The target was a response regulator receiver protein from Methylobacterium.

Target sequence: MFFDQKALIGRHILVVEDDYFAAAHVKDCLRTHGATIEGPWSNVEHAMSSLDRSIDRIDSAVLDIDLQDGKRSYPIAKRLDWAGIPYIFASAHPLSQIPEEYRDCLNIGKPHTDHRLICGLSQLLEGTFESKLYRALTRLGAVSRHIQAGERRVAQQRERVARFRGMRHSLNLAEELLEELLNSLSALEDTRAKFLDELRLIQAGAL

Starting binder sequence: SDPVEEALELAGALLQSPDPTTRRAARRMLRNPKYSSEAFRALRRGDVDELARLFEEALEEVERERR

A model of the two together, with the target as the first chain:
């Protein structure tokens, strides 16, 4: 068969663009190629809220850089990076004005052709071993960082409990908080173990 | 103790580094074809030293581009 007219079939794409007509055009182009749309969103706050609600359903994103009120989409990009969700920029920004950490990200430009949009997303969404592994590694890194922060909080709270015990203060709330922190840390450790298991399955070709 | 887990944790830590240059280099190592095949083989084998070497090469390239 000579082509796939539904290059994005089954994909759910976040669209962040503050120009109404550009957003409508991107939405129509993506739908014509089989995608469903999260958004379009014109501001960072709505896009972030939507992303938080739908993080497990979003396969990719198209981000304009400049949004309403002089805000930029980089916080959204950072959240997508944390989730291992691939994205492209659609922006007229010259490379020199893009923060260093995003300069390797694909930018299809503005204005862009429908062809460039679909090809850019299709390349990112090819369900390769590399894409699955990259997303899973990003999630492992995030949970490991949260564990490190939790370990610091537990250490600080243990010191507080020890001080209160030495001063003969009431310990009830301090000990209750310590127990809550330990339970939270235990849950994060369980999550880390699940992510490591998933990574092993991806490496073995079973996912 | 498990070298595969150590390699996986290293890659994850680099992707989540507070330093933006480190994050960019980690992304390049794992997504740019110049590095990614060797990086994935190092991850599969638990070869932390090879993974670190590939990261350092990507970092040097990123740092040259900042000028």
């Amino acid at each position: 068969m000579f082509f796939d007219q539904k290059a994005l079939i089954g994909r759910h794409i976040l669209v962040v663009e503050d120009d109404y007509f550009a957003a409508a055009h991107v939405k129509d182009c993506l739908r014509t190629h089989g995608a469903t749309i999260e958004g379009p969103w014109s501001n960072v706050e709505h896009a972030m809220s939507s992303l938080d609600r739908s993080i497990d359903r979003i396969d990719s994103a198209v981000l304009d850089i400049d949004l309403q009120d002089g805000k930029r989409s980089y916080p959204i990009a950072k959240r997508l990076d944390w989730a291992g969700i691939p994205y492209i920029f659609a922006s007229a920004h010259p490379l020199s004005q893009i923060p260093e950490e995003y300069r390797d990200c694909l930018n299809i430009g503005k204005p862009h052709t429908d062809h460039r949009l679909i090809c850019g997303l299709s390349q990112l969404l090819e369900g390769t071993f590399e894409s699955k592994l990259y997303r899973a590694l990003t999630r492992l890194g995030a949970v490991s960082r949260h564990i490190q922060a939790g370990e610091r909080r537990v250490a600080q709270q243990r010191e507080r409990v020890a001080r209160f015990r030495g001063m003969r203060h009431s310990l009830n709330l301090a000990e209750e908080l310590l127990e809550e922190l330990l339970n939270s840390l235990s849950a994060l450790e369980d999550t880390r173990a699940k992510f490591l298991d998933e990574l092993r399955l991806i490496q073995a070709g079973a996912l | 103790s498990d070298p595969v887990e150590e390699a996986l944790e290293l890659a994850g830590a680099l992707l989540q580094s507070p330093d933006p240059t480190t994050r960019r280099a980690a992304r390049r190592m794992l997504r740019n074809p110049k590095y990614s095949s060797e990086a994935f083989r190092a991850l599969r084998r638990g070869d932390v030293d090879e993974l670190a070497r590939l990261f350092e090469e990507a970092l040097e390239e990123v740092e040259r581009e900042r000028r």

Every structure and binding effect described here was predicted by computation rather than measured.

## Trial 1: Leu8Trp and Phe40Tyr

Binder Leu8, in helix 1, lay against target Leu137, Leu196 and Leu199, while Phe40, in helix 3, touched target Phe129, Glu130 and Leu133. Predicted binding was stronger with both substitutions, and this became the working design. Trp8 kept the leucine contacts and reached target Arg200 and Gln203, whereas Tyr40 lost Phe129. The indole ring plausibly covered more of this largely nonpolar patch, although neither substitution was tested alone.

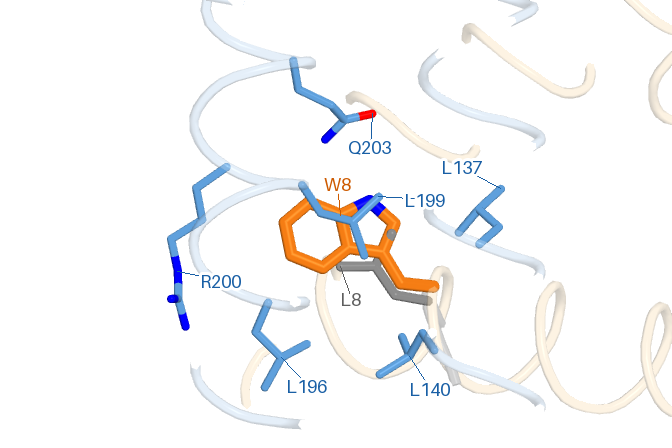
Leu8Trp near target Leu137, Leu199, Arg200 and Gln203, with the old side chain gray, the new one orange and target residues blue. The close-ups each come from a single predicted structure, whose polar contacts are dashed; the description keeps to bonds found in a majority of the models.

## Trial 2: Glu9Leu and Arg66Lys

In helix 1, binder Glu9 touched target Leu140, hydrogen-bonded to Ser144 and formed a salt bridge with Arg192. Binder Arg66, in helix 4, paired with target Glu100. The substitutions left predicted binding about the same and were not kept. Leu9 retained only Leu140, while Lys66 preserved its salt bridge, suggesting that Glu9's polar contacts contributed little.

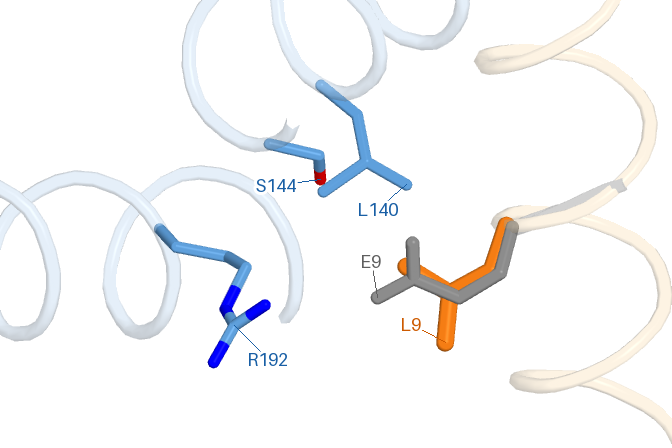
Glu9Leu beside target Leu140, Ser144 and Arg192.

## Trial 3: Gln16Ala and Arg31Glu

Binder Gln16, in helix 1, contacted target Trp82, Gly141, Ala142 and Arg145 and hydrogen-bonded to the Thr138 backbone. Binder Arg31, in helix 2, rested on target Tyr134. Predicted binding hardly moved, so the working design stood. Ala16 kept only Gly141 and Arg145, and Glu31 added a hydrogen bond to Tyr134. The glutamine's extra contacts appeared dispensable.

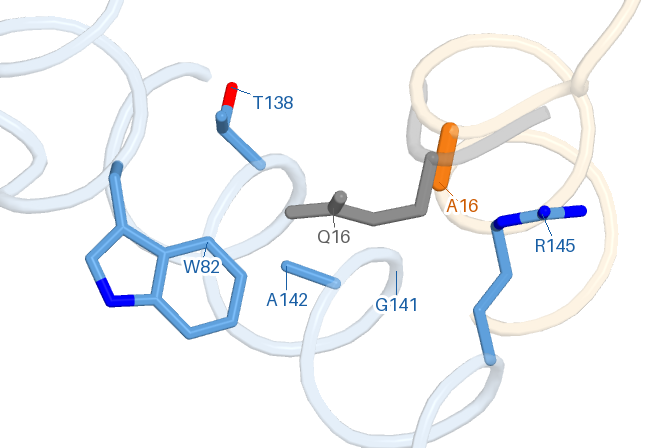
Gln16Ala among target Trp82, Thr138, Gly141, Ala142 and Arg145.

## Trial 4: Ala13Thr and Leu15Ile

In binder helix 1, Ala13 grazed target Gly141, and Leu15 sat against target Tyr134 and Leu137. With predicted binding essentially unchanged, the pair was set aside. Thr13 remained peripheral, while Ile15 kept both contacts and added target Thr138, apparently serving as an equivalent hydrophobe.

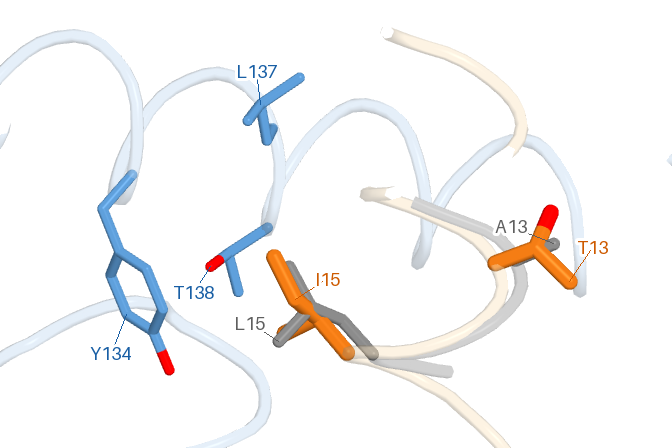
Leu15Ile and Ala13Thr with target Tyr134, Leu137 and Thr138.

## Trial 5: Arg28Tyr and Tyr40Trp

Binder Arg28, in helix 2, formed a salt bridge with target Asp104, and Tyr40 touched target Glu130 and Leu133. Predicted binding was weaker, and the variant was dropped. Trp40 additionally reached target Tyr134 and Leu137, but Tyr28 found no lasting partner, and binder Arg24 also lost its bridge to Asp104. The lost charge pairing may have outweighed the added packing.

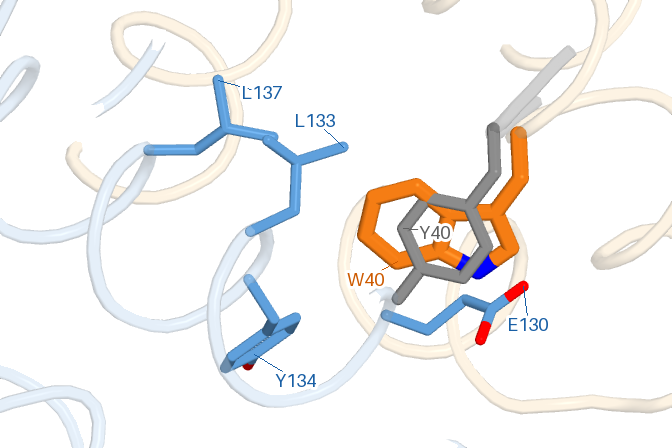
Tyr40Trp against target Glu130, Leu133, Tyr134 and Leu137.

## Trial 6: Gly12Ser and Leu43Lys

Binder Gly12, in helix 1, lightly touched target Leu137 and Gly141, while Leu43, in helix 3, brushed target Leu133, Leu137 and Gln203. Much weaker predicted binding ruled the variant out. No reliable binding geometry emerged, so contacts could not explain the result. Placing a charge or a hydroxyl beside the target's leucines may have been costly.

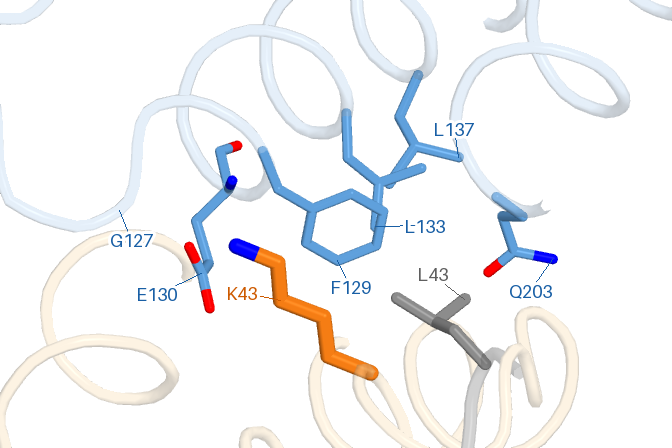
Leu43Lys, overlaid on the earlier design's pose, near target Leu133, Leu137 and Gln203.

## Trial 7: Leu15Val and Leu30Ala

Binder Leu15 contacted target Tyr134 and Leu137, and binder Leu30, in helix 2, shared Tyr134. Shortening both made predicted binding weaker, and the leucines were retained. Both new residues still met Tyr134, but Val15 exchanged target Leu137 for Thr138. Reduced hydrophobic coverage at either position was a likely cause.

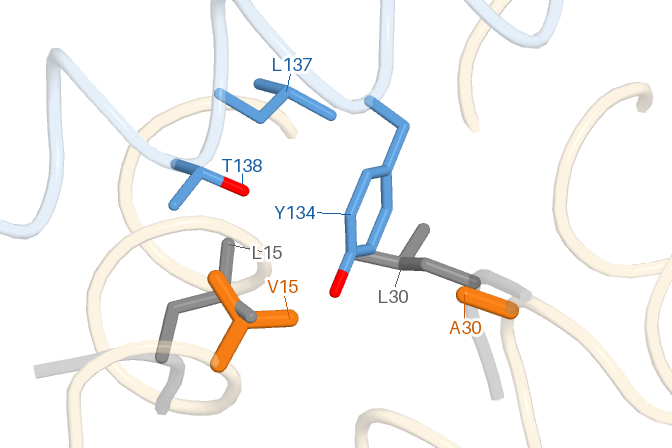
Leu15Val and Leu30Ala with target Tyr134, Leu137 and Thr138.

## Trial 8: Arg31Val and Leu43His

Binder Arg31 lay on target Tyr134, while Leu43 skimmed target Leu133, Leu137 and Gln203. Predicted binding became far weaker, and neither substitution was kept. The binder could not be placed reliably, leaving no contacts to interpret. Together with trial 6, this suggested that position 43 disfavored polar residues, although each trial included another substitution.

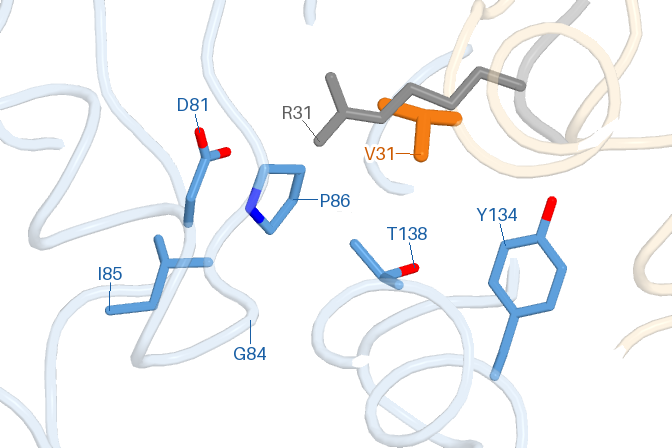
Arg31Val near target Asp81, Tyr134 and Thr138.

## Trial 9: Gln16Ala and Arg31Leu

Binder Gln16 spanned target Trp82, Thr138, Gly141, Ala142 and Arg145, and Arg31 touched target Tyr134. The variant roughly matched the working design in predicted binding and did not replace it. Ala16 contacted only Gly141, and Leu31 stayed on Tyr134, which implied that this contact needed no positive charge.

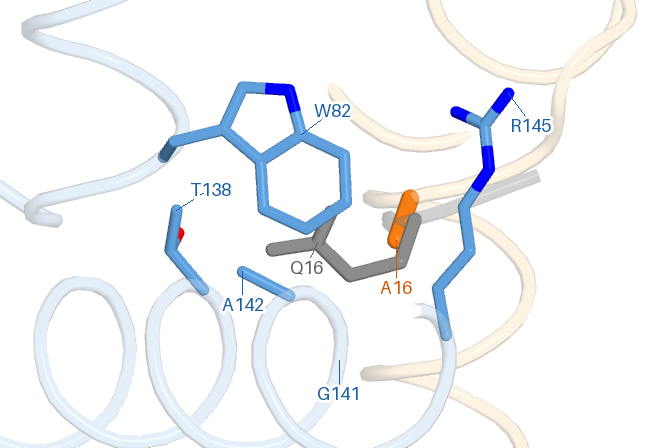
Gln16Ala beside target Trp82, Thr138, Gly141 and Arg145.

## Trial 10: Gly12Ala and Gln16Ala

Binder Gly12 made glancing contact with target Leu137 and Gly141, one helical turn from Gln16 and its contacts around target Gly141 and Arg145. This pair gave stronger predicted binding and became the working design. Ala12 settled against target Leu140, Ala16 kept Gly141 and Arg145, and binder Leu43 engaged target Leu133. Alanine adds a methyl group and favors helices more than glycine does. Since Gln16Ala had featured in two neutral pairs, Gly12Ala was the likelier contributor, though it was not isolated.

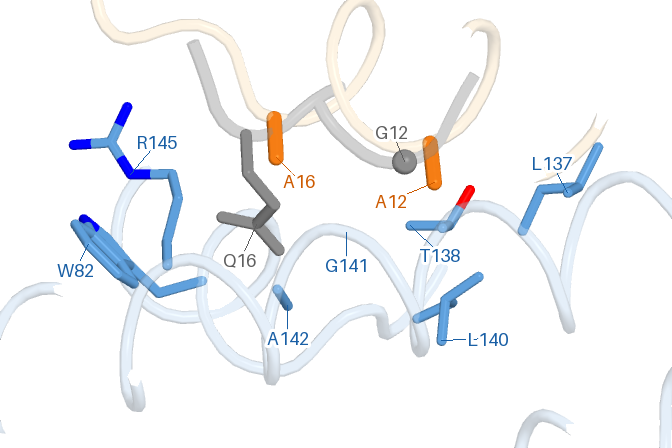
Gln16Ala and Gly12Ala with target Leu137, Leu140, Gly141 and Arg145.

## Trial 11: Leu15Gln and Thr21His

Binder Leu15 covered target Tyr134 and Leu137, while Thr21, in helix 2, just reached target Glu100. The variant was discarded for weaker predicted binding. Gln15 hydrogen-bonded to target Thr138 instead, His21 had no stable partner, and the binder shifted, losing contacts with target Glu101. Removing a hydrophobic anchor may have loosened the arrangement.

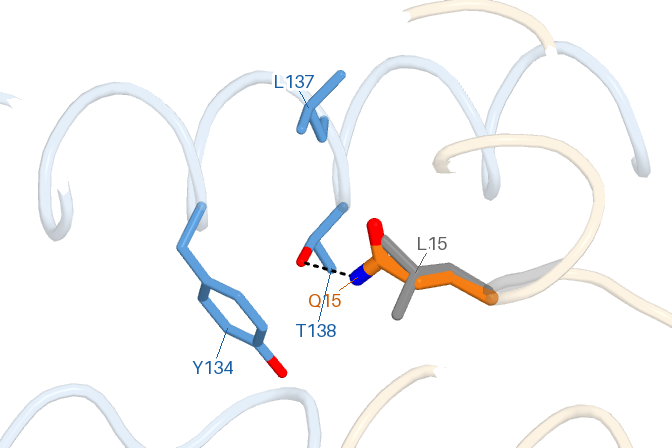
Leu15Gln near target Tyr134, Leu137 and Thr138, with the old binder overlaid on the new pose.

## Trial 12: Trp8Gln and Arg24His

Binder Trp8 contacted target Leu137, Leu199, Arg200 and Gln203. In helix 2, binder Arg24 formed salt bridges with target Glu100 and Asp104, close to Arg103. Predicted binding came out weaker, and the working design stood. Gln8 kept only the two leucines, and His24 replaced the salt bridges with hydrogen bonds. Either loss could have accounted for the decline.

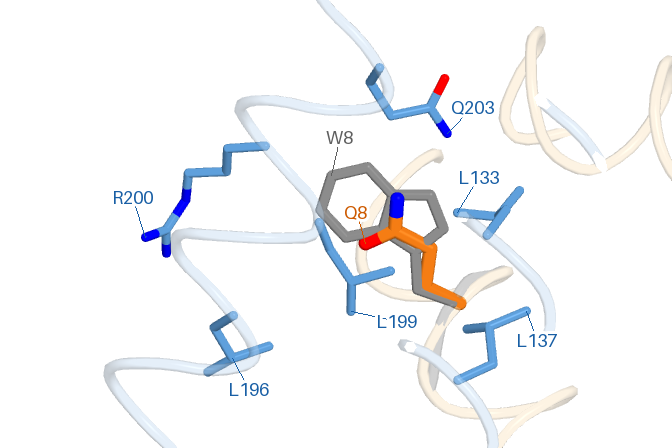
Trp8Gln among target Leu137, Leu199, Arg200 and Gln203.

## Trial 13: Ala42Leu and Arg66Lys

Binder Ala42, in helix 3, had no persistent target contact, whereas Arg66 paired with target Glu100. No appreciable change in predicted binding followed, and neither substitution was adopted. Leu42 stayed off the interface and Lys66 kept the salt bridge, so either positive side chain seemed adequate.

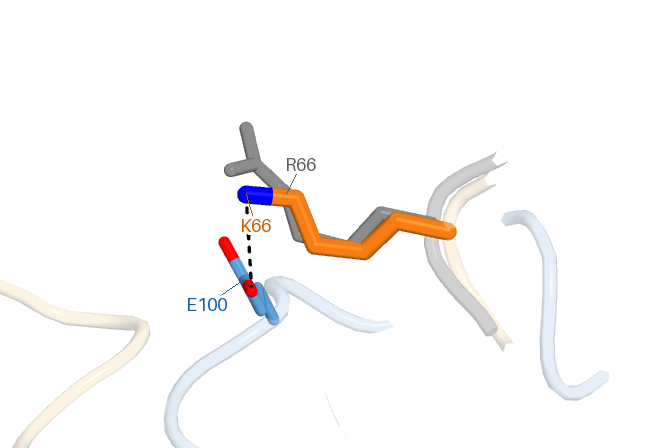
Arg66Lys opposite target Glu100.

## Trial 14: Trp8Arg and Arg23Tyr

Binder Trp8 occupied the patch around target Leu137 and Leu199, and Arg23, in helix 2, formed a salt bridge with target Glu101. Predicted binding was much weaker, and the variant was rejected. Without a dependable modelled complex, the cause was uncertain. Adding charge to a nonpolar patch and removing a charge pair were both plausible explanations.

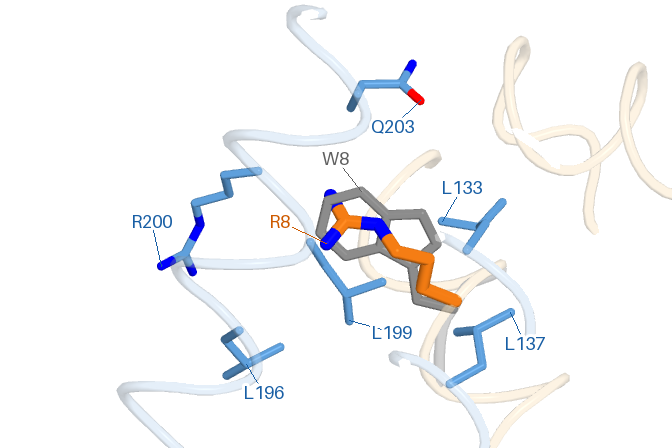
Trp8Arg, overlaid on the earlier design's pose, near target Leu137, Leu199 and Arg200.

## Trial 15: Ser36Lys and Ser37Pro

Neither serine, both in binder helix 3, consistently touched the target. Predicted binding stayed level, and the serines remained. Lys36 reached target Glu130, Pro37 made no lasting contact, and binder Arg27 lost its salt bridge with target Asp81. These changes may have been minor or offsetting.

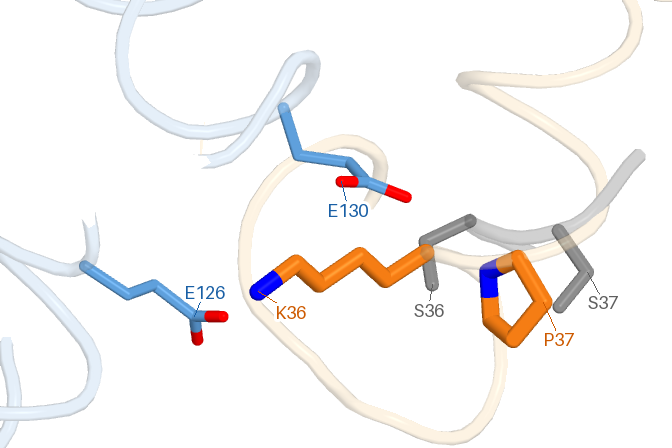
Ser36Lys and Ser37Pro near target Glu126 and Glu130.

## Trial 16: Pro18Glu and Ser37Pro

Binder Pro18, in the loop after helix 1, leaned on target Arg145, while binder Ser37 had no regular partner. Predicted binding was similar, so the pair was not carried forward. Pro37 stayed out of contact, and Glu18 gained a salt bridge with Arg145, perhaps worth little because water competes for exposed charges.

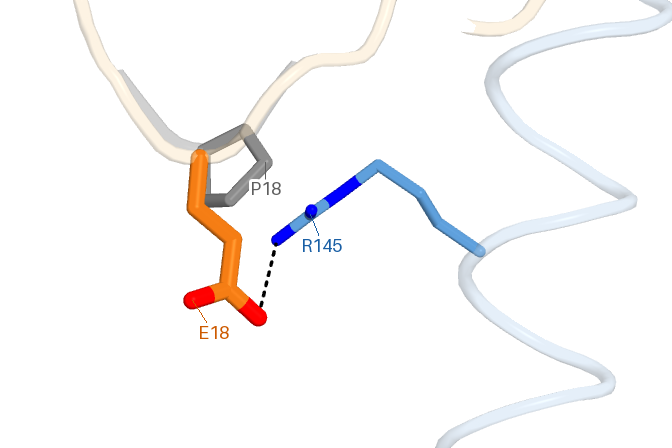
Pro18Glu beside target Arg145.

## Trial 17: Glu9Trp and Ala12Met

Binder Glu9 paired with target Arg192, and Ala12 touched target Leu140. Enlarging both produced far weaker predicted binding, and the variant was dropped. Trp9 contacted target Leu140, Arg192 and Leu196, and Met12 contacted target Leu140, Gly141 and Ser144. However, the Arg192 salt bridge disappeared, and binder Pro18, Pro20 and Arg27 lost contacts. The added bulk may have kept the rest of the binder from seating closely.

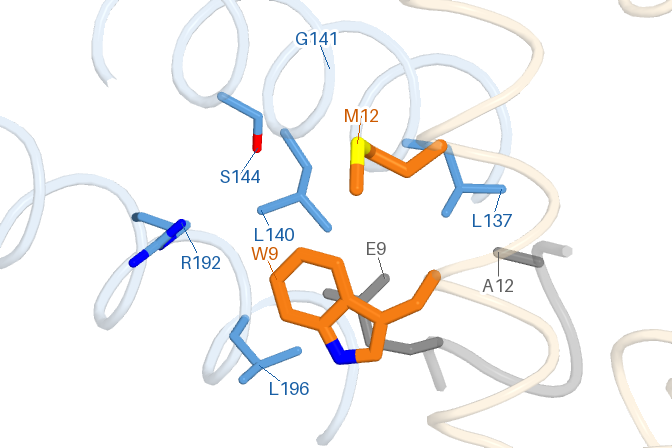
Glu9Trp and Ala12Met with target Leu140, Gly141, Ser144, Arg192 and Leu196.

## Trial 18: Trp8Leu and Pro18Glu

Binder Trp8 lay across target Leu137, Leu199, Arg200 and Gln203, and Pro18 touched target Arg145. Predicted binding proved much weaker, leaving the working design in place. Leu8 lost Arg200, Glu18 paired with target Arg152, and binder Leu43 lost its packing against target Leu133 and Leu137. Because Pro18Glu had been tolerated in trial 16, losing the tryptophan was the likelier cause, consistent with trial 1.

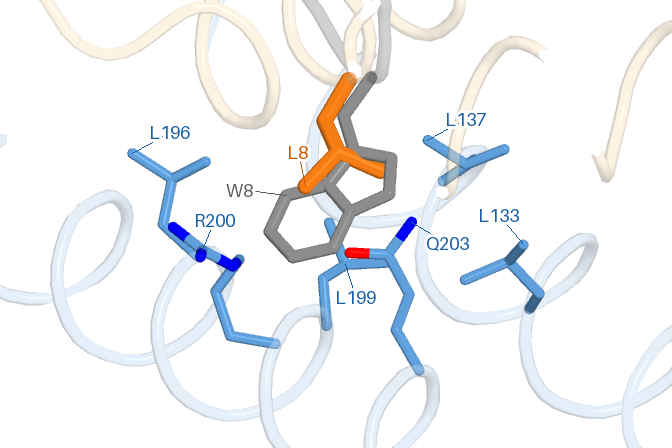
Trp8Leu among target Leu133, Leu137, Leu199, Arg200 and Gln203.

## The final design and what the target favored

The best design carried Leu8Trp and Phe40Tyr from trial 1 and Gly12Ala and Gln16Ala from trial 10. Its predicted binding was far stronger than the starting binder's, and its interface was modelled with confidence.

Final binder sequence: SDPVEEAWELAAALLASPDPTTRRAARRMLRNPKYSSEAYRALRRGDVDELARLFEEALEEVERERR

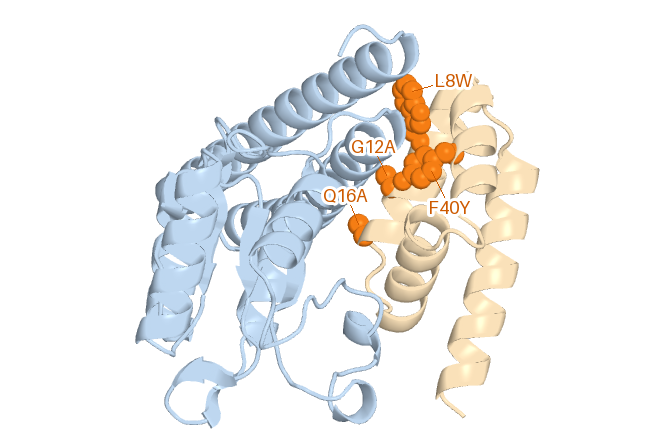
The final complex, with the target pale blue, the binder pale orange and side chains that differ from the start as orange spheres.

The predictions favored hydrophobic coverage of target Leu133, Tyr134, Leu137, Leu140 and Leu199. On the binder, this meant tryptophan at position 8, a small alanine at 12, leucine or isoleucine at 15, leucines at 30 and 43, and tyrosine at 40. They also favored positive side chains at binder positions 23, 24, 28 and 66, facing target Glu100, Glu101 and Asp104. Binder position 16 needed no more than alanine.

The predictions disfavored variants with polar or charged residues at binder positions 8, 15 or 43, smaller hydrophobes at 8 or at 15 and 30, added bulk at 9 and 12 together, or replacement of Arg23, Arg24 or Arg28. Because substitutions came in pairs, these preferences remained inferences, and extra contacts alone did not ensure stronger predicted binding.